Researcher: The target is the sugar-specific transcriptional regulator TrmB from Haloferacales, or possibly one domain of it: MQQTVPTIEVPGELNSPAAKLVYLYLTTHDGASITDLQDGLEMKKISLYSILGTLSKRGFVRQDEERYHIAN

The starting binder is a nanobody, numbered sequentially along its chain: EVQLVESGGGLVQPGGSLRLSCTTSTSISNIIRVGWYRQAPGKQRELVASIYIDGDKDYADSMKGRFTISRDNARNTVFLEMNNLTTEDTAVYYCNAVKADDNGDPVDYWGQGTQVTVSS

How does it sit?

Modeller: It has no reliably modelled position on the target. All structures and binding outcomes here are computed, not measured. Each mutant is compared with its parent, the best design up to that point.

Researcher: What does G104Y+D105T do in CDR3?

Modeller: It ranks far higher and becomes the parent. A defined pose appears, with Y104 nestled against the target's L14, S16, A19, I51, T54 and L55 and hydrogen bonding to its R58. The binder's T105 only grazes target S50. Tyrosine plausibly fills a largely nonpolar patch that glycine cannot, though the pair alone cannot settle the credit.

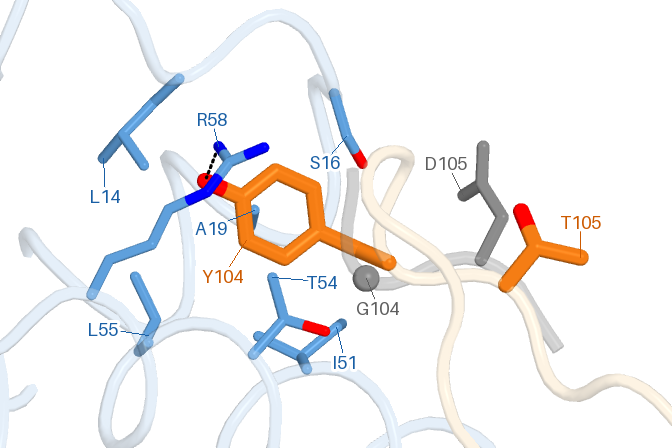
G104Y+D105T, with old side chains in gray, new ones in orange, and target residues including L14, I51, L55 and R58 in blue. Dashes in these pictures mark polar contacts in a single prediction; only those that persist from model to model count as bonds in the text.

Researcher: And D101N, in the same loop?

Modeller: It comes out about level, so the parent stays. Either residue hydrogen bonds to target T54 through the backbone, which may explain the tolerance. The binder's Y104 loses its contact with target L14 at no evident cost.

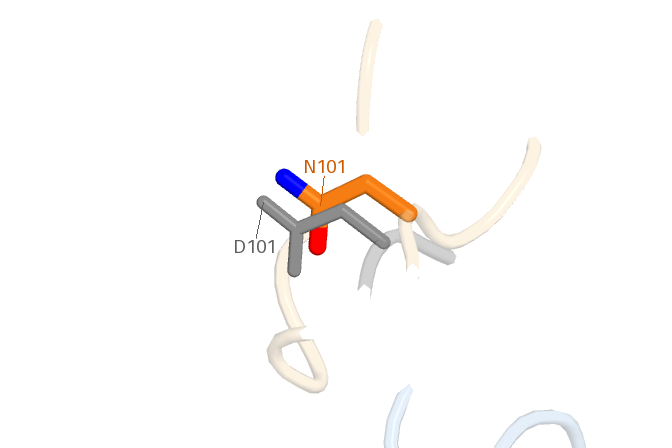
D101N, with no target residue near enough to be drawn.

Researcher: What about I32R in CDR1?

Modeller: The predicted effect is strongly negative. Isoleucine rests against the target's I46, Y49 and S50, whereas arginine leaves no dependable pose. A long, charged side chain probably suits this greasy helical surface poorly.

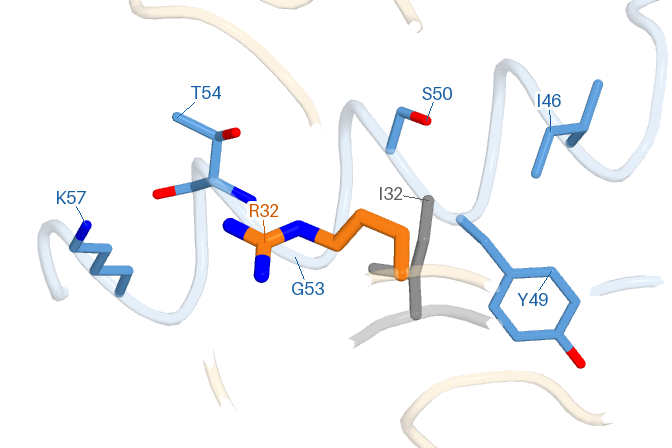
I32R beside target I46, Y49 and S50.

Researcher: How does D54L+D56N fare in CDR2?

Modeller: It falls far behind in the prediction, with no settled placement. In the parent, D54 lies against target Y49 and hydrogen bonds to it, while D56 forms a salt bridge with target K45. Removing two acids near a lysine is a likely cause, but their shares cannot be separated.

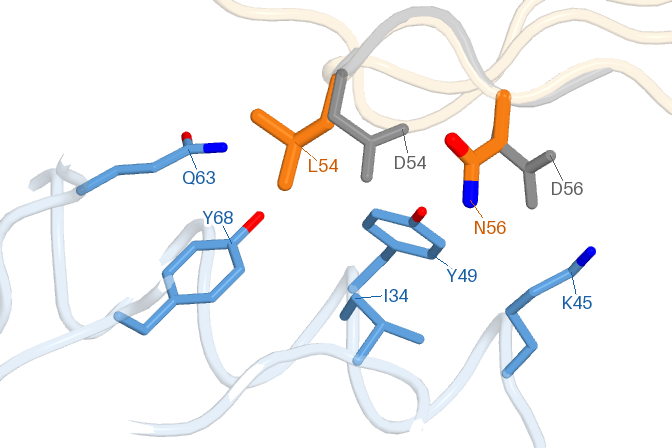
D54L+D56N overlaid on the parent's pose, near target K45 and Y49.

Researcher: What happens with D58Q, also in CDR2?

Modeller: Predicted affinity increases, and this becomes the parent. Neither side chain keeps a lasting contact with the target, although the binder's Y52 gains packing against target I46. Any benefit seems indirect.

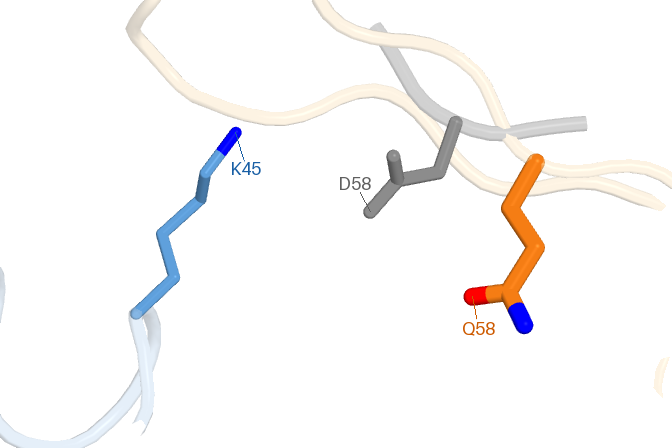
D58Q with target K45.

Researcher: And I32M+D54V, spanning CDR1 and CDR2?

Modeller: It underperforms badly in silico, and the pose becomes uncertain. The binder's I32 had packed on target I46, Y49 and S50, and its D54 in this parent bridges to target K45 as well as engaging Y49. Methionine is nonpolar but differently shaped, and valine offers neither charge nor a side-chain hydrogen bond. Either could be responsible.

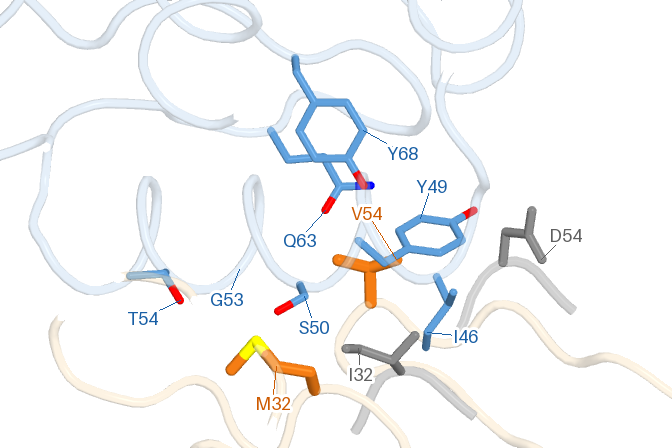
I32M+D54V near target I46, Y49 and S50.

Researcher: What about I31F+A100S+T105D?

Modeller: It comes out ahead in the prediction and is carried forward as the parent. In CDR3, S100 keeps alanine's packing on target S50 and adds hydrogen bonds to that residue's backbone and to target T54. Binder position 31 in CDR1 makes no steady contact either way, and 105, now aspartate again, still just brushes target S50. The small hydroxyl is an appealing explanation, but it is not isolated.

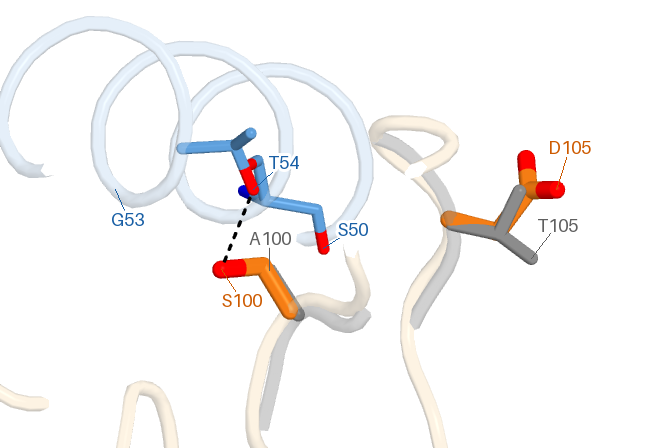
A100S and T105D beside target S50, G53 and T54.

Researcher: How does D56T+S100N compare?

Modeller: It ranks much lower. The binder's T56 makes a hydrogen bond to target K45 in place of the salt bridge. Its N100 still bonds to target S50 and T54, but neighbouring D101 loses its backbone bond to T54. The lost charge or the larger residue shifting CDR3 could be at fault.

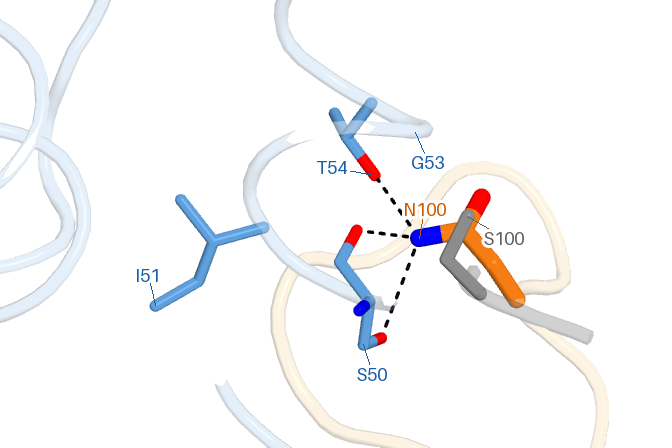
S100N beside target S50, I51, G53 and T54.

Researcher: And D54Y+D56T?

Modeller: Predicted affinity decreases sharply. The binder's Y54 packs against target Y49, Q63 and Y68 and hydrogen bonds to Q63, while its Y104 and D105 gain backbone bonds to target S50. However, both salt bridges to target K45 vanish, with binder T56 scarcely reaching it. The added contacts apparently cannot replace the charge pairing.

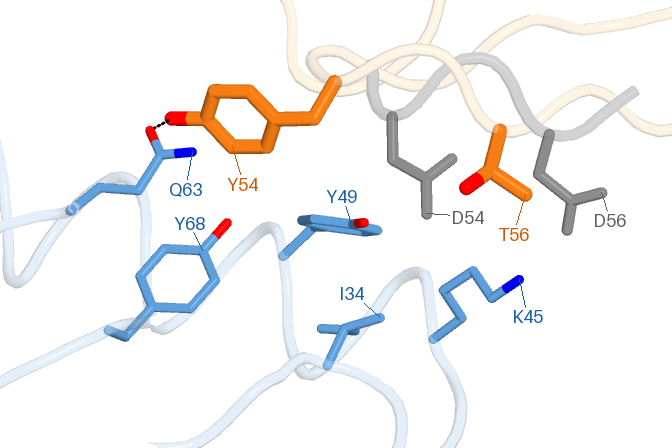
D54Y+D56T among target K45, Y49, Q63 and Y68.

Researcher: What does D54I do alone?

Modeller: The predicted effect is negative. Isoleucine still leans on target Y49 and reaches E66, but loses the hydrogen bond to Y49 and the salt bridge to target K45. With the binder's D56 unchanged, this suggests that D54's polar interactions matter in their own right.

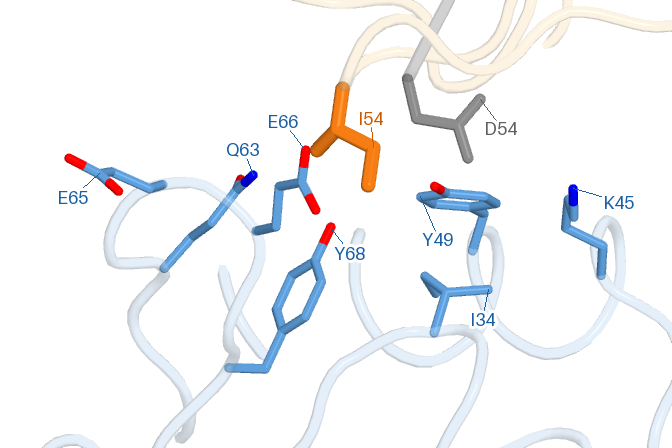
D54I near target K45, Y49 and E66.

Researcher: How about Y52W+I53T+Y104N?

Modeller: It comes out far behind in the prediction. In CDR2, W52 retains packing on target K45, I46 and Y49, and T53 on Y49. In CDR3, N104 hydrogen bonds to target S16, T54 and S50, but gives up tyrosine's contacts with L14, A19, L55 and R58. The binder's R33, S100 and P106 also each lose a contact. Losing the ring at 104 is a plausible cause, though all three substitutions may contribute.

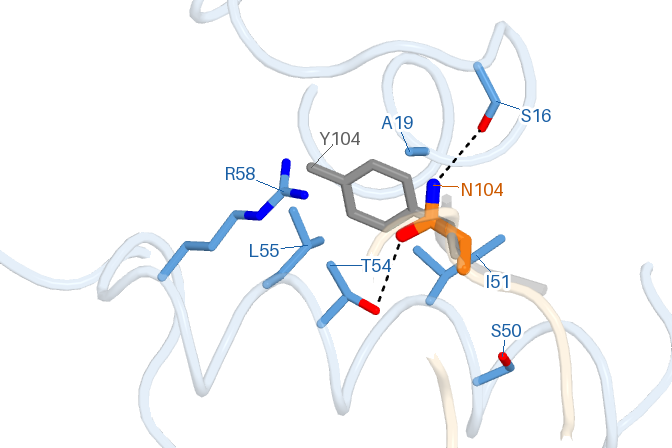
Y104N among target S16, A19, I51, T54, L55 and R58.

Researcher: And R33Y in CDR1?

Modeller: It underperforms in silico. Both side chains pack against target I46. The binder's P106 loses its own contact with I46, while Y104 and D105 gain backbone bonds to target S50. CDR3 may sit differently, but these contacts do not clearly explain the drop.

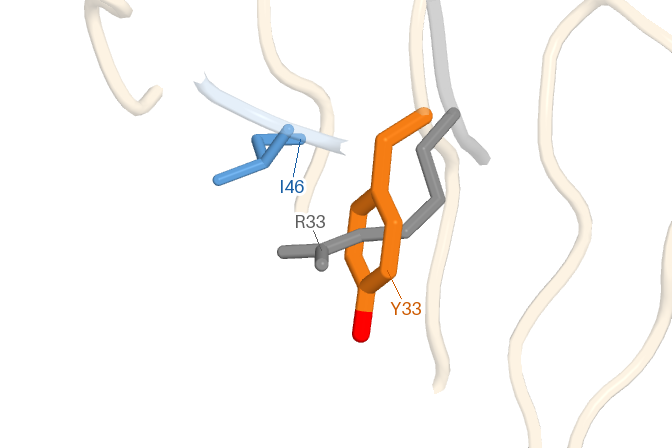
R33Y beside target I46.

Researcher: What about Y104Q by itself?

Modeller: Predicted affinity decreases steeply, and no convincing pose remains. Glutamine can hydrogen bond, but lacks the broad ring that lay against target L14, A19, I51 and L55. This single substitution supports reading the binder's Y104 as an anchor.

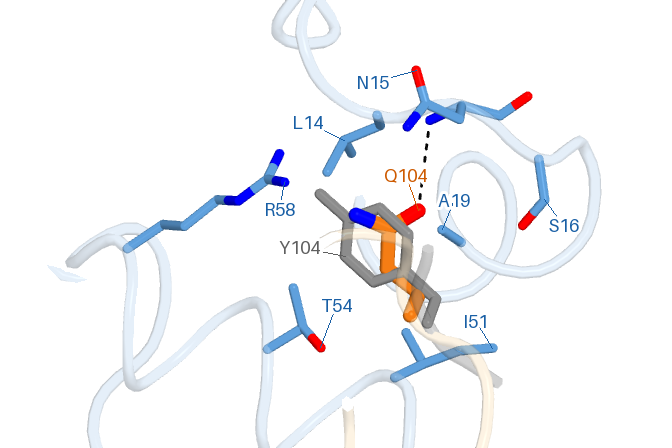
Y104Q near target L14, A19, I51 and R58.

Researcher: How does D54R+Y104S fare?

Modeller: It ranks far lower and has no reliable placement. Arginine puts a positive charge where aspartate paired with target K45, and serine is probably too small to cover the patch around target I51 and L55. Either change might be enough.

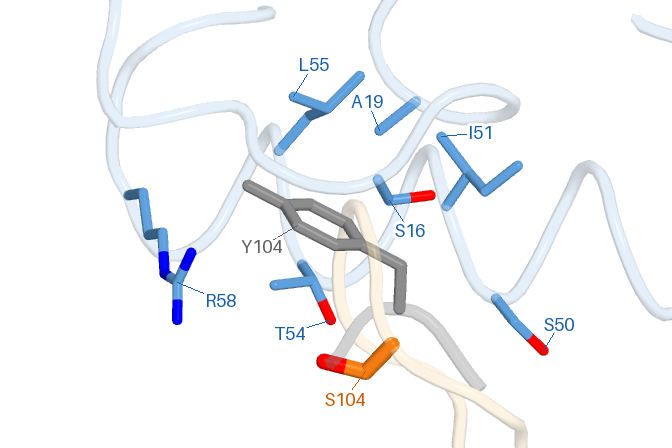
Y104S overlaid on the parent's pose, near target A19, I51, L55 and R58.

Researcher: And D54T?

Modeller: The predicted effect is strongly negative. Threonine keeps both the packing and the hydrogen bond with target Y49, but loses the salt bridge to target K45. This points to the charge as important, especially since CDR3 gains a salt bridge from D102 to target R58 and backbone bonds to target S50 without rescuing the mutant. Why threonine costs more than isoleucine is unclear.

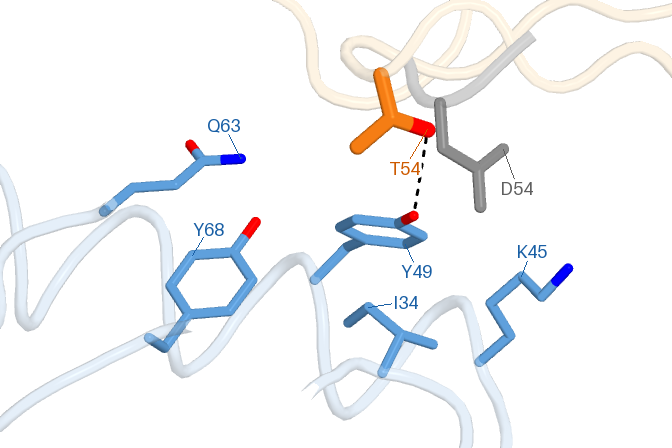
D54T near target K45 and Y49.

Researcher: What does R33H+Y52F+D101I do?

Modeller: It underperforms by a wide margin in silico. The substituted positions keep their contacts: H33 with target I46, F52 with target K45, I46 and Y49, and I101 through its backbone with target T54. The binder's D102 switches its salt bridge from target K57 to R58, and its Y104 gains backbone bonds to target S50 and T54. Little here accounts for so large a loss.

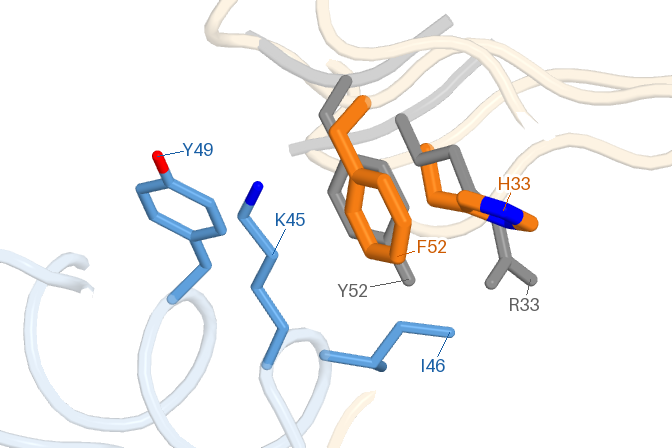
Y52F and R33H beside target K45, I46 and Y49.

Researcher: What about Y52Q+Y104Q?

Modeller: It ranks much lower, without a trustworthy pose. Two binder rings go, one from target K45, I46 and Y49, the other from the patch around target I51. Y104Q alone already does similar damage, so this says little about position 52.

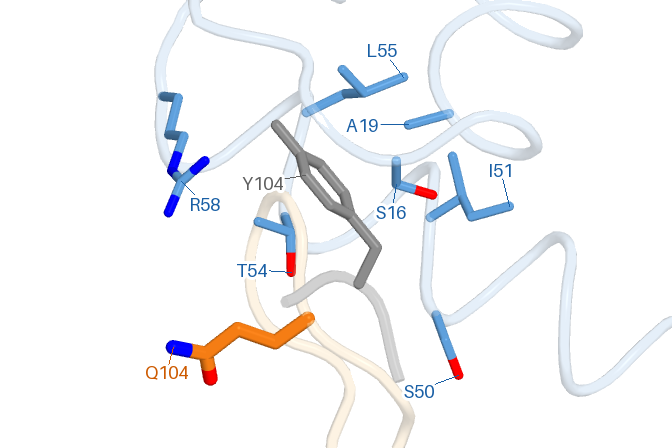
Y104Q overlaid on the parent's pose, near target A19, I51, T54 and L55.

Researcher: And D56G+D101N+D102Y?

Modeller: It comes out behind in the prediction. The binder's G56 hardly meets target K45, and its Y102 keeps a backbone bond to target R58 but loses the salt bridge to K57. Binder N101 preserves the backbone bond to target T54. Since D101N made little difference in an earlier parent, the two lost salt bridges are the likelier causes.

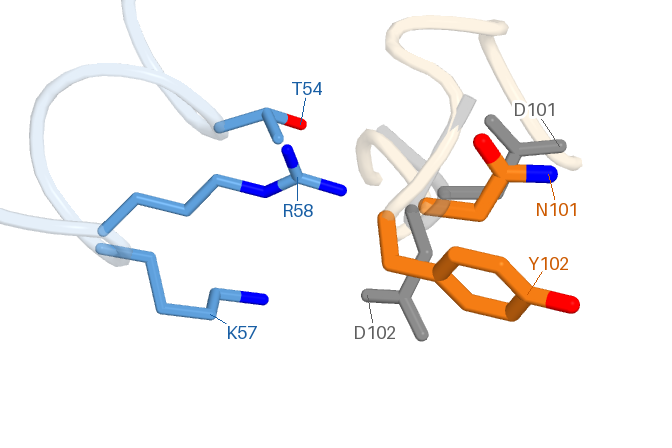
D102Y and D101N near target T54, K57 and R58.

Researcher: Which design is best overall?

Modeller: The I31F+A100S+T105D mutant, which differs from the start by I31F+D58Q+A100S+G104Y. It ranks far higher than the start, with a moderately confident predicted interface: EVQLVESGGGLVQPGGSLRLSCTTSTSISNFIRVGWYRQAPGKQRELVASIYIDGDKQYADSMKGRFTISRDNARNTVFLEMNNLTTEDTAVYYCNAVKSDDNYDPVDYWGQGTQVTVSS

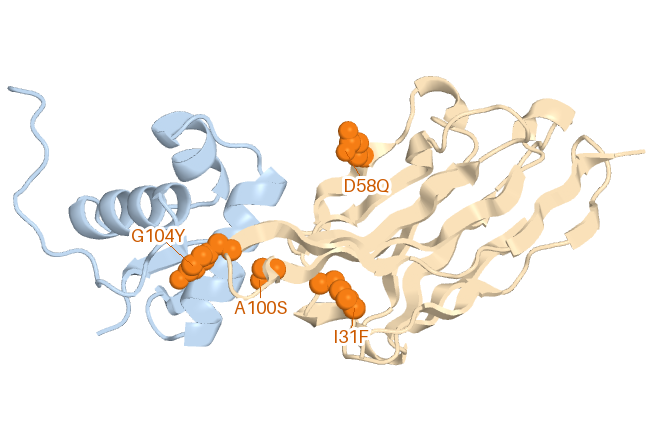
The final complex, with the target in pale blue, the binder in pale orange and side chains that differ from the start as orange spheres.

Researcher: What does this target want from a binder?

Modeller: The predictions favor tyrosine at binder position 104, covering the target's L14, A19, I51 and L55 and bonding to its R58. They also favor aspartate at binder position 54, pairing with target K45 and engaging Y49. Acids at binder positions 56 and 102, facing target K45 and K57, look useful too, though neither is changed alone.

Around target I46 and Y49, the modelled interface relies on packing from the binder's I32, R33, Y52 and I53, with V98 and P106 also meeting I46. A small hydroxyl at binder position 100 appears to suit target S50 and T54, while 101 tolerates asparagine.

The predictions argue against smaller polar residues at binder position 104, removing the negative charge at 54, arginine at 32 and tyrosine at 33. Extra hydrogen bonds elsewhere do not make up for losing the aromatic anchor or the charge pairing with target K45.